# Recognition of an SgcJ/EcaC family oxidoreductase by a minibinder

The target is an SgcJ/EcaC family oxidoreductase from Actinomycetes.

Target sequence: MVGLFERQAATWNAGDAAGYAACFTLDAEYVTWVGTRYRGRADIERSHAALFRRFLRGTTMRWEIISVRTLAGGTAVVLTRGDVAKPRPRRLTRVQTYVVVDSPEGLQVASFHNTRRRPLIESLSFRAAPQTRPAG

Starting binder: GSSRSERLRRAVREGNYEALIEVASELIEAQENGEDVADDFKVIIRYLAKNGASLADLEEFEDLVEDNDAKGLADFLRRMQRRQR

Modelled complex:
Amino acid sequence: MVGLFERQAATWNAGDAAGYAACFTLDAEYVTWVGTRYRGRADIERSHAALFRRFLRGTTMRWEIISVRTLAGGTAVVLTRGDVAKPRPRRLTRVQTYVVVDSPEGLQVASFHNTRRRPLIESLSFRAAPQTRPAG
Amino acid sequence: GSSRSERLRRAVREGNYEALIEVASELIEAQENGEDVADDFKVIIRYLAKNGASLADLEEFEDLVEDNDAKGLADFLRRMQRRQR
Repeated sequence: MVGLFERQAATWNAGDAAGYAACFTLDAEYVTWVGTRYRGRADIERSHAALFRRFLRGTTMRWEIISVRTLAGGTAVVLTRGDVAKPRPRRLTRVQTYVVVDSPEGLQVASFHNTRRRPLIESLSFRAAPQTRPAG
Repeated sequence: GSSRSERLRRAVREGNYEALIEVASELIEAQENGEDVADDFKVIIRYLAKNGASLADLEEFEDLVEDNDAKGLADFLRRMQRRQR
């Protein structure tokens, strides 16, 4: 599990779109924090090749596993904190869900969904409706 | 001598935007240095929400805080002050 995330970060940090996309299954679902959906490894590679030349150039990825929940068939749901920034993230402002499968090529991501936390606005909701606070 | 949190609570209690801008700048600097100042920013966003800030205003505030944009935050708070009239 950790090796998959290390490989993902290493390929991102190198600007290696092909290596980054190889962390994903051929038919992977990929949703960015702004809601853009890429469908399949080829779409992930093509989009990130362009991004690594422009907006993502020089960025590094940091990540932290929050939880791993093993399901049947060698599938796991992994929650992470993460972020990318130049030269590197000082805070991890994204919460992410990964569906990880055990494939013939090793562990790969079948689905990725990125979310940006809004803790200040969230605090207004928790104050107005305390029942919405997470239990734990 | 007043702590930063004490100066913040007084600024919001009195509606003193000059003091609020000063404390907000200090909070950004502290956050850049790795200090956990989230509770202080929650005091500010609550004040803004009670005093006419729209959802878009609150989103702009949180973006500026996330980006450690001290100049942008000061400019934002001056705009909020002008709307109080």

All structures and effects described here are predictions from models, and none has been checked by experiment.

## The helix beginning at target P119

Round 1 makes the swaps F41L, L58Y, E59L and E62D in the starting binder, which as the best design so far is the parent. Binder F41 touches target L120, and L58 and E59 touch target I121. Binder E62 lies along target R118, P119 and L120 and hydrogen-bonds to the backbone of L120 and I121.

Predicted binding is greatly reduced, and no reliable pose emerges. Reshaping so many contacts around two neighboring hydrophobic residues may spoil the fit.

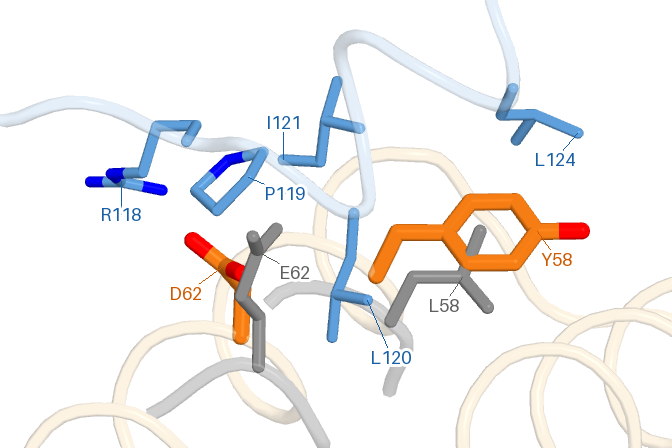
E62D and L58Y near target R118 to I121 and L124, with old side chains gray, new ones orange and target residues blue. Here and below, any dashes link polar atoms that lie close in one sampled model; the text counts only contacts that most of the models share.

Round 2 tries E32F, F61A, E62D and E66R. Binder E32 makes a backbone hydrogen bond with target R90, F61 touches target L120, and E62 caps the target helix. Binder E66 forms salt bridges with target R94 and R116 and hydrogen bonds with R91 and T93.

The variant is a far poorer predicted binder and cannot be placed with confidence. An arginine facing arginines and the loss of a ring beside target L120 are both plausible causes.

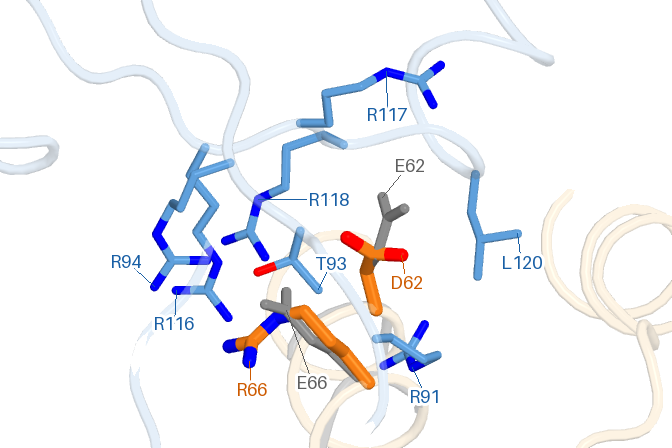
E66R and E62D, overlaid on the parent's pose, near target R94, R116, R118 and L120.

Round 3 combines R46D, A49Y, L58V and E62F. Binder R46 lies against the like-charged target R127, A49 meets target L124, L58 meets I121, and E62 bonds to the helix backbone.

Again predicted binding is sharply reduced, with no dependable pose. Phenylalanine cannot replace the hydrogen bonds of binder E62, and the two new rings may crowd the interface.

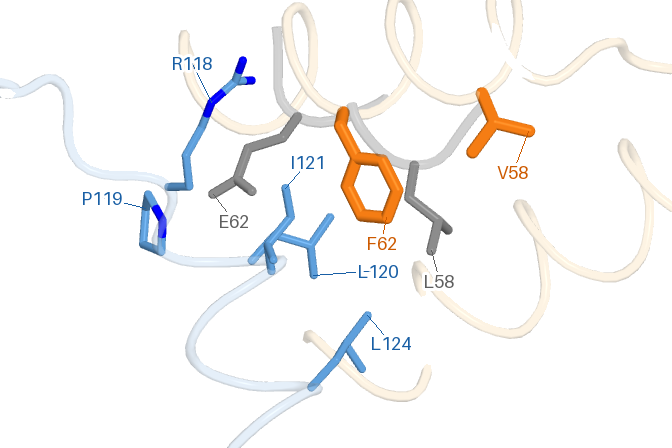
E62F and L58V near target R118 to I121 and L124.

## The arginine-rich strands and loops

Round 4 introduces R46N, E59Y, E62D and E66Y. In the parent, binder R46 faces target R127, E59 touches I121, E62 caps the helix, and E66 pairs with R94 and R116.

Predicted binding is greatly improved, and this design becomes the parent. Binder N46 hydrogen-bonds to target R127, removing a likely repulsion, and Y59 covers target R118 and I121. Binder D62 exchanges the helix cap for salt bridges with target R116 and R118. Binder Y66 rests on target T93 and R116 and hydrogen-bonds to T93 and R94, while L58 shifts from target I121 to L124. E62D also featured in rounds 1 and 2, so its value probably depends on its companions.

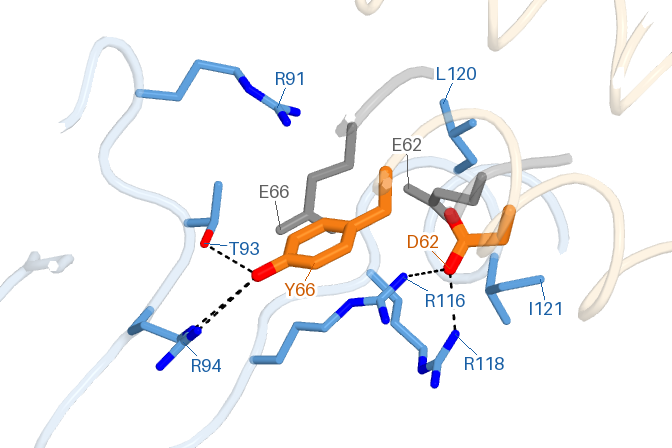
E66Y and E62D near target T93, R94, R116, R118 and I121.

Round 5 applies A38K, F41Y, K42N and Y66S. Binder A38 grazes target L120, F41 lies against it, K42 touches target S123, and Y66 spans T93, R94 and R116.

This is a much poorer predicted binder, lacking a trustworthy pose. Serine gives up the ring's broad surface, and the added lysine may be unwelcome on so positive a target.

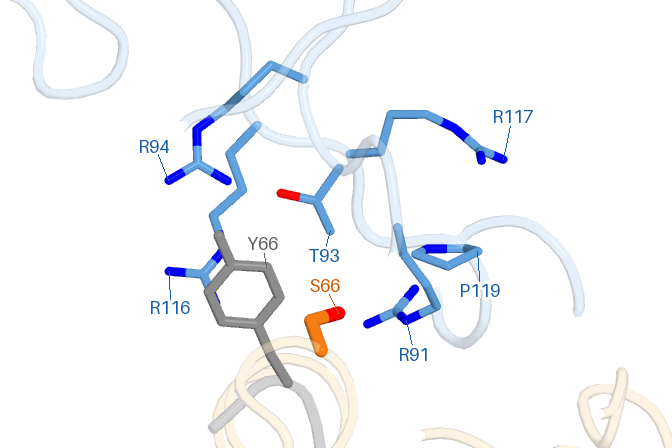
Y66S near target R91, T93, R94 and R116.

Round 6 brings A19E, E32K, A38T and N68E. Binder A19 has no lasting target contact, E32 makes its backbone bond with target R90, and A38 and N68 only brush target L120 and R91, respectively.

The result is a better predicted binder and the new parent. Binder E68 forms salt bridges with target R90 and R91, T38 meets P119, and N46 gains a hydrogen bond to S123. Binder K32 keeps the backbone bond, and E19 remains out of contact. The salt bridges are an appealing explanation, though no swap is tested alone.

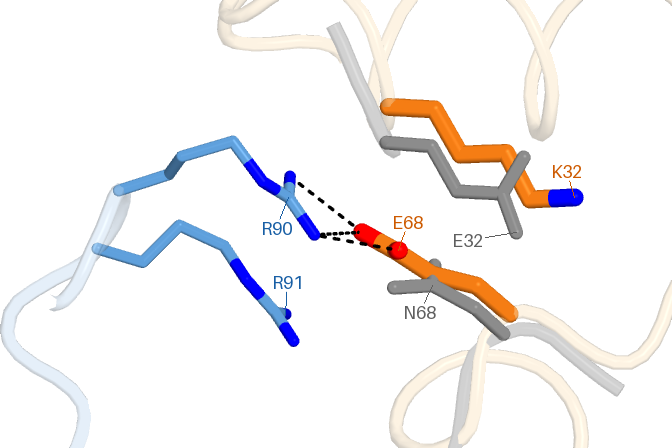
N68E and E32K beside target R90 and R91.

Round 7 consists of K32Q, I45V, Y66F and E68D. Binder K32 and E68 engage target R90, E68 also pairs with R91, I45 touches L120 and L124, and Y66 bonds to T93 and R94.

Predicted binding is reduced. Binder Q32 and V45 keep their partners, but F66 lacks the hydroxyl bonds and the shorter D68 reaches only target R91. The thinner polar network may be responsible.

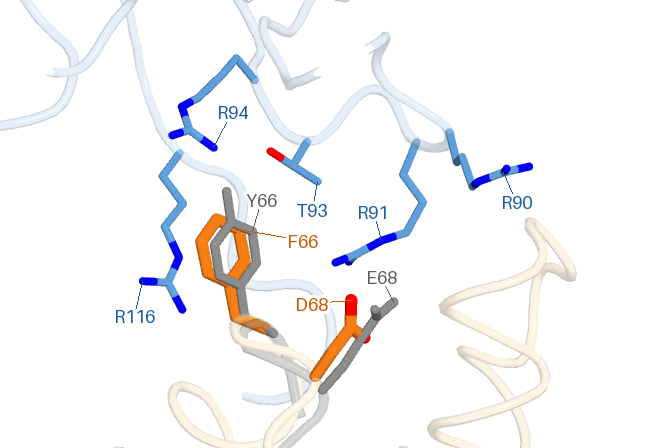
Y66F and E68D near target R90, R91, T93 and R94.

Round 8 tests F41Q, Y59H, D63S and Y66H. Binder F41 touches target L120, Y59 covers R118 and I121, D63 pairs with R116 and R118, and Y66 spans T93, R94 and R116.

A large reduction in predicted binding follows. The histidines hydrogen-bond to target R118 and R116, but binder S63 loses contact and Q41 sets a polar group against target L120. Neutral hydrogen bonds seem insufficient to repay the lost charge pairing and hydrophobic cover.

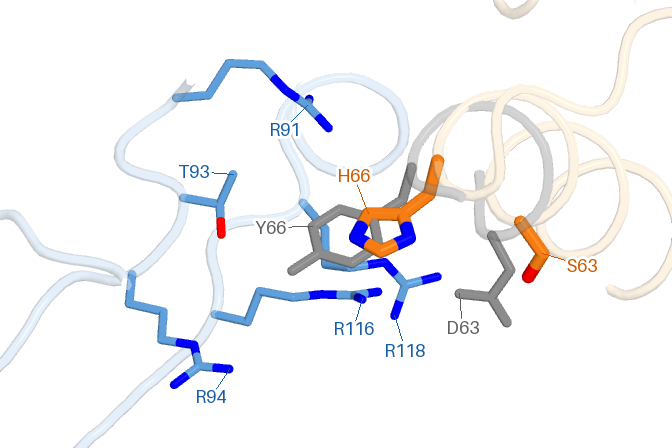
Y66H and D63S near target T93, R94, R116 and R118.

## Target S123 to R127 and the opposite edge of the site

Round 9 makes K32N, K42Q, K50G and L58I. Binder K32 bonds to target R90 through the backbone, K42 touches S123, K50 sits near the like-charged R127, and L58 meets L124.

The variant is a poorer predicted binder. Binder G50 loses contact and the other new residues keep their partners, yet the links from binder T38 to target P119, N46 to S123 and E68 to R90 disappear. Glycine may loosen the binder helix, but the contacts do not identify a cause.

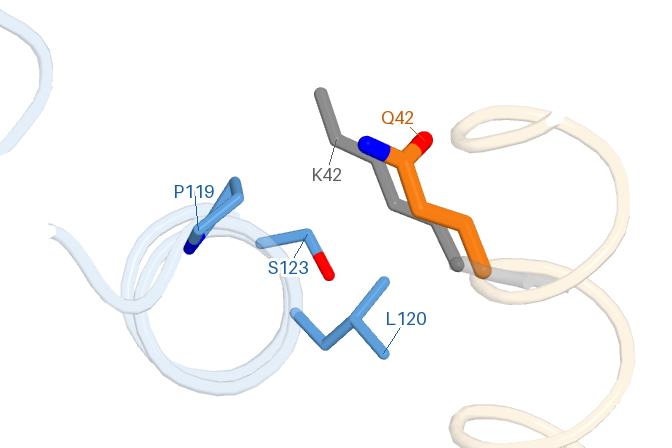
K42Q near target P119, L120 and S123.

Round 10 tries Q31E, N46D, A49D and D62S. Binder Q31 contacts target R90 and R91, N46 contacts S123 and R127, A49 skims L124, and D62 pairs with R116 and R118.

Predicted binding is heavily reduced, and the pose becomes uncertain. Extra acid evidently does not suffice: binder D49 would put charge beside a leucine, while S62 cannot form salt bridges.

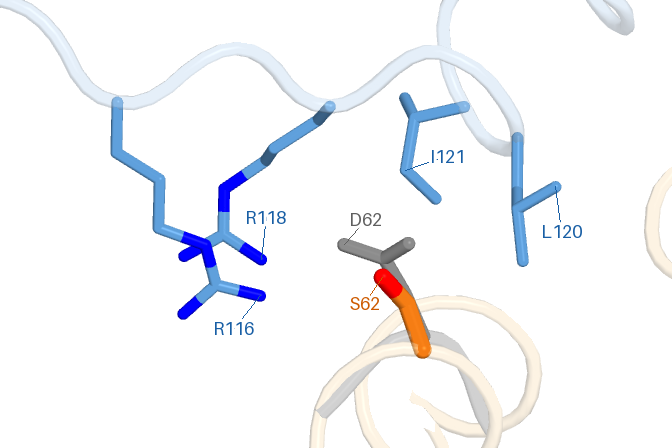
D62S, overlaid on the parent's pose, near target R116, R118, L120 and I121.

Round 11 combines Q31R, F41L, A49M and Y66F. Binder Q31 lies against target R91, F41 against L120 and A49 lightly against L124, while Y66 bonds to R91, T93 and R94.

Here predicted binding is reduced. Binder L41 still meets target L120 and M49 now rests on L124, but F66 loses its hydrogen bonds and R31 brings positive charge to target R91. These costs may outweigh the added hydrophobic contact.

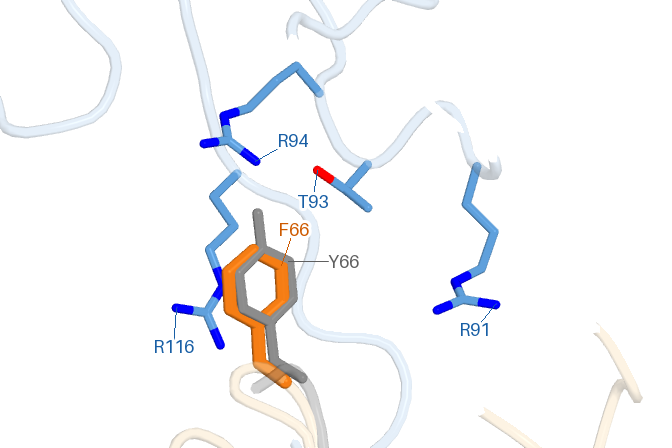
Y66F near target R91, T93, R94 and R116.

Round 12 introduces Q31Y, F41Y, N46Y and D63S. The old binder residues contact, in turn, target R90 and R91, L120, S123 and R127, and R116 and R118.

This design is a far poorer predicted binder, with no settled placement. The tyrosines may be too bulky, and the salt bridges of binder D63 are again forfeited.

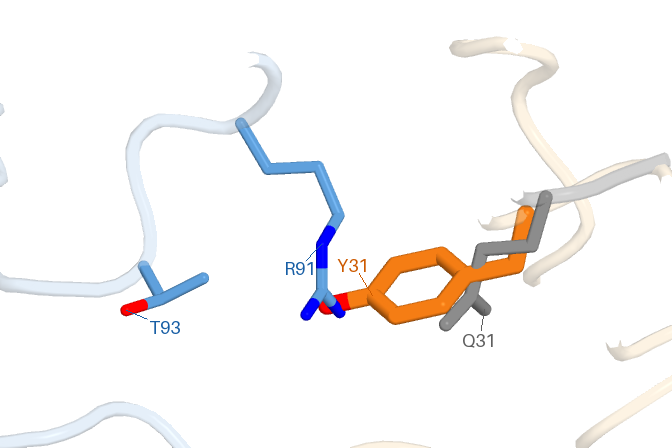
Q31Y, overlaid on the parent's pose, near target R91 and T93.

Round 13 applies S5T, N46H, K50D and Y66H. Binder S5 has no stable target contact, N46 meets target S123 and R127, K50 is near R127, and Y66 bonds to T93 and R94.

Predicted binding is essentially unchanged, so the parent stays. Binder H46 hydrogen-bonds to target S123 and R127 and touches L124, while D50 forms a salt bridge with R127. Binder H66 still covers target T93 and R116 but lacks tyrosine's side-chain bonds. Gains and losses may cancel.

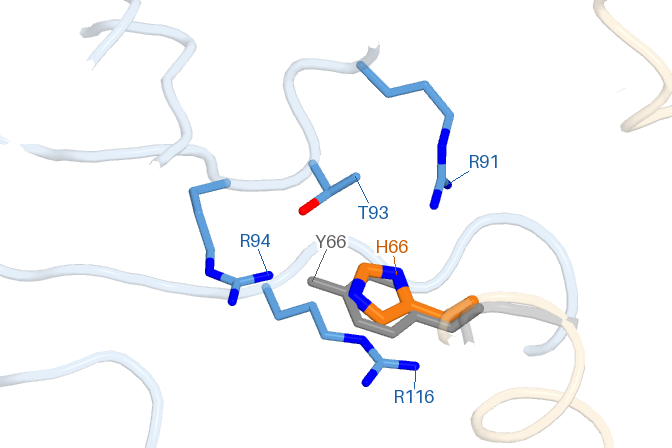
Y66H near target R91, T93, R94 and R116.

## Around target R116 and R118

Round 14 tests K32D, K50D, L58Y and D62M. Binder K32 bonds to target R90, K50 neighbors R127, L58 touches L124, and D62 pairs with R116 and R118.

Predicted binding is much reduced, leaving no credible pose. Since K50D was tolerated in round 13, the lost acid at binder position 62 and the bulk at 58 are likelier causes.

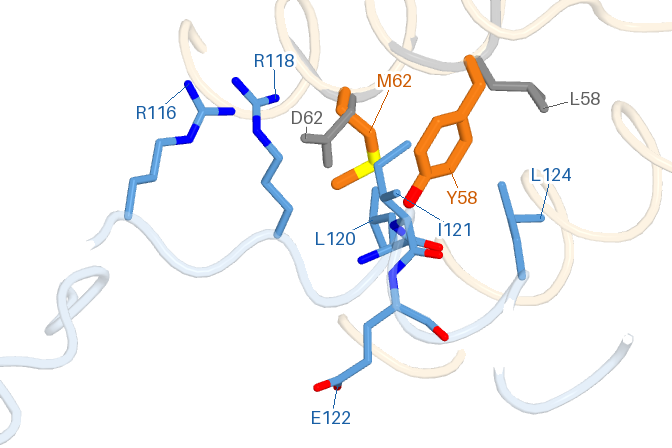
D62M and L58Y, overlaid on the parent's pose, near target R116, R118, I121 and L124.

Round 15 makes K42E, Y59F, D63N and E68S. Binder K42 touches target S123, Y59 covers R118 and I121, D63 pairs with R116 and R118, and E68 with R90 and R91.

The outcome is a much poorer predicted binder. Binder E42 still meets target S123, but F59 keeps only I121, N63 holds just a hydrogen bond to R118, and S68 loses contact. Removing both acids probably matters most.

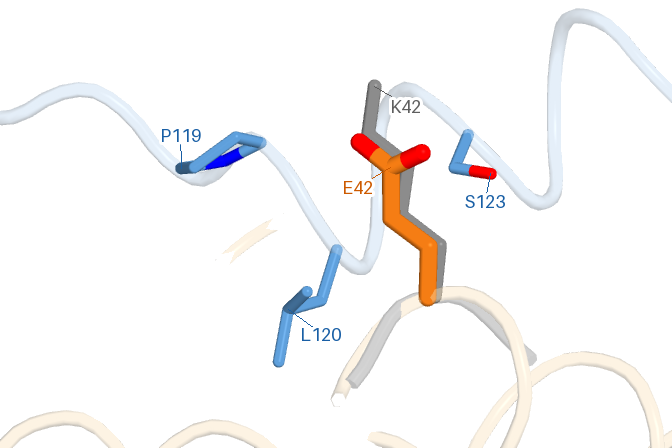
K42E near target P119, L120 and S123.

Round 16 brings Y59V, D62E, Y66Q and E68L. Binder Y59 and D62 both contact target R118 and I121, D62 and Y66 both contact R116, and E68 pairs with R90 and R91.

Predicted binding is greatly reduced. Binder E62 regains the helix cap at the expense of its salt bridges, and Q66 bonds to target R116 and the R117 backbone. Binder V59 keeps only target I121, and L68 loses contact. The weaker hold on the arginines likely outweighs the restored cap.

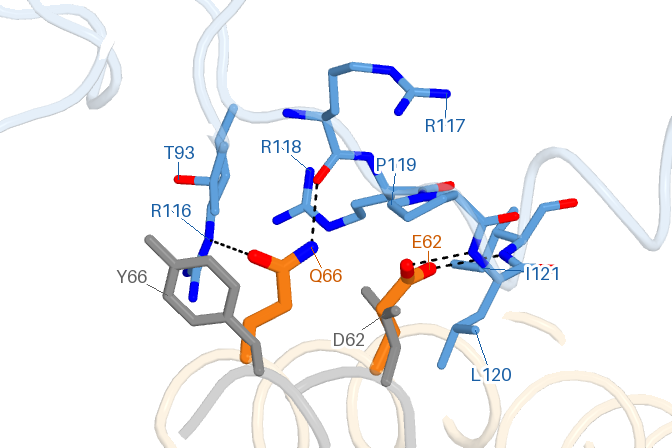
Y66Q and D62E near target T93 and R116 to I121.

Round 17 combines Y59Q, D62L, D63W and V65D. Binder Y59 covers target R118 and I121, D62 and D63 pair with R116 and R118, and V65 touches L120.

The variant is a far poorer predicted binder, without a convincing pose. It probably inverts the needed pattern, offering hydrophobic groups to arginines and a charge to leucine.

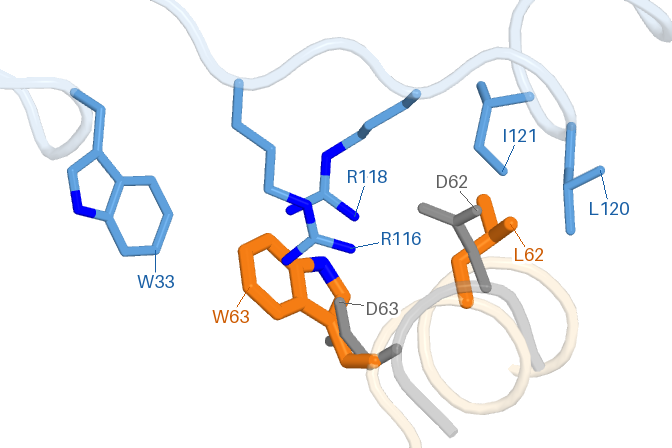
D62L and D63W, overlaid on the parent's pose, near target W33, R116, R118, L120 and I121.

## The interface as a whole

The best design is that of round 6, which carries A19E, E32K, A38T, R46N, E59Y, E62D, E66Y and N68E. It is a far better predicted binder than the start, and its interface is modelled with confidence.

Final binder: GSSRSERLRRAVREGNYEELIEVASELIEAQKNGEDVTDDFKVIINYLAKNGASLADLYEFDDLVYDEDAKGLADFLRRMQRRQR

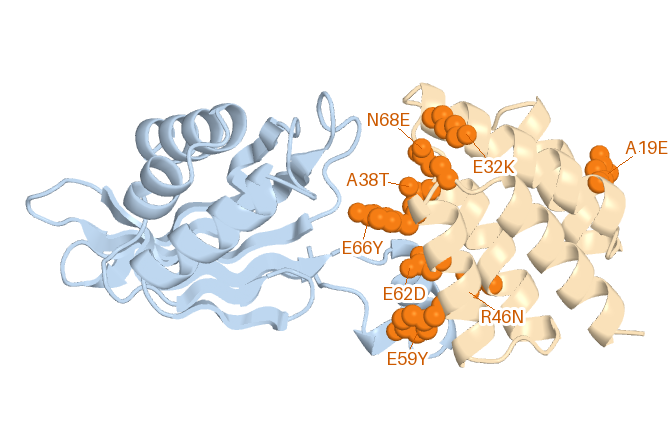
The final complex, with the target pale blue, the binder pale orange and side chains that differ from the start as orange spheres.

Because the swaps come in groups, preferences at single positions are inferences. The predictions favor hydrophobic cover for target L120 and L124, supplied by binder F41, I45, L58, F61 and V65. For the target's arginines, they favor aspartates at binder 62 and 63, facing R116 and R118, and a glutamate at 68, long enough to reach both R90 and R91.

Tyrosines at binder 59 and 66 are favored for combining a broad surface with polarity, although histidine at 66 is tolerated in one combination. A neutral hydrogen-bonding residue at binder 46, asparagine or histidine, suits target S123 and R127.

The predictions argue against removing the acids at binder 62, 63 and 68, placing charged or polar groups against the target's leucines, and enlarging binder 58 to tyrosine.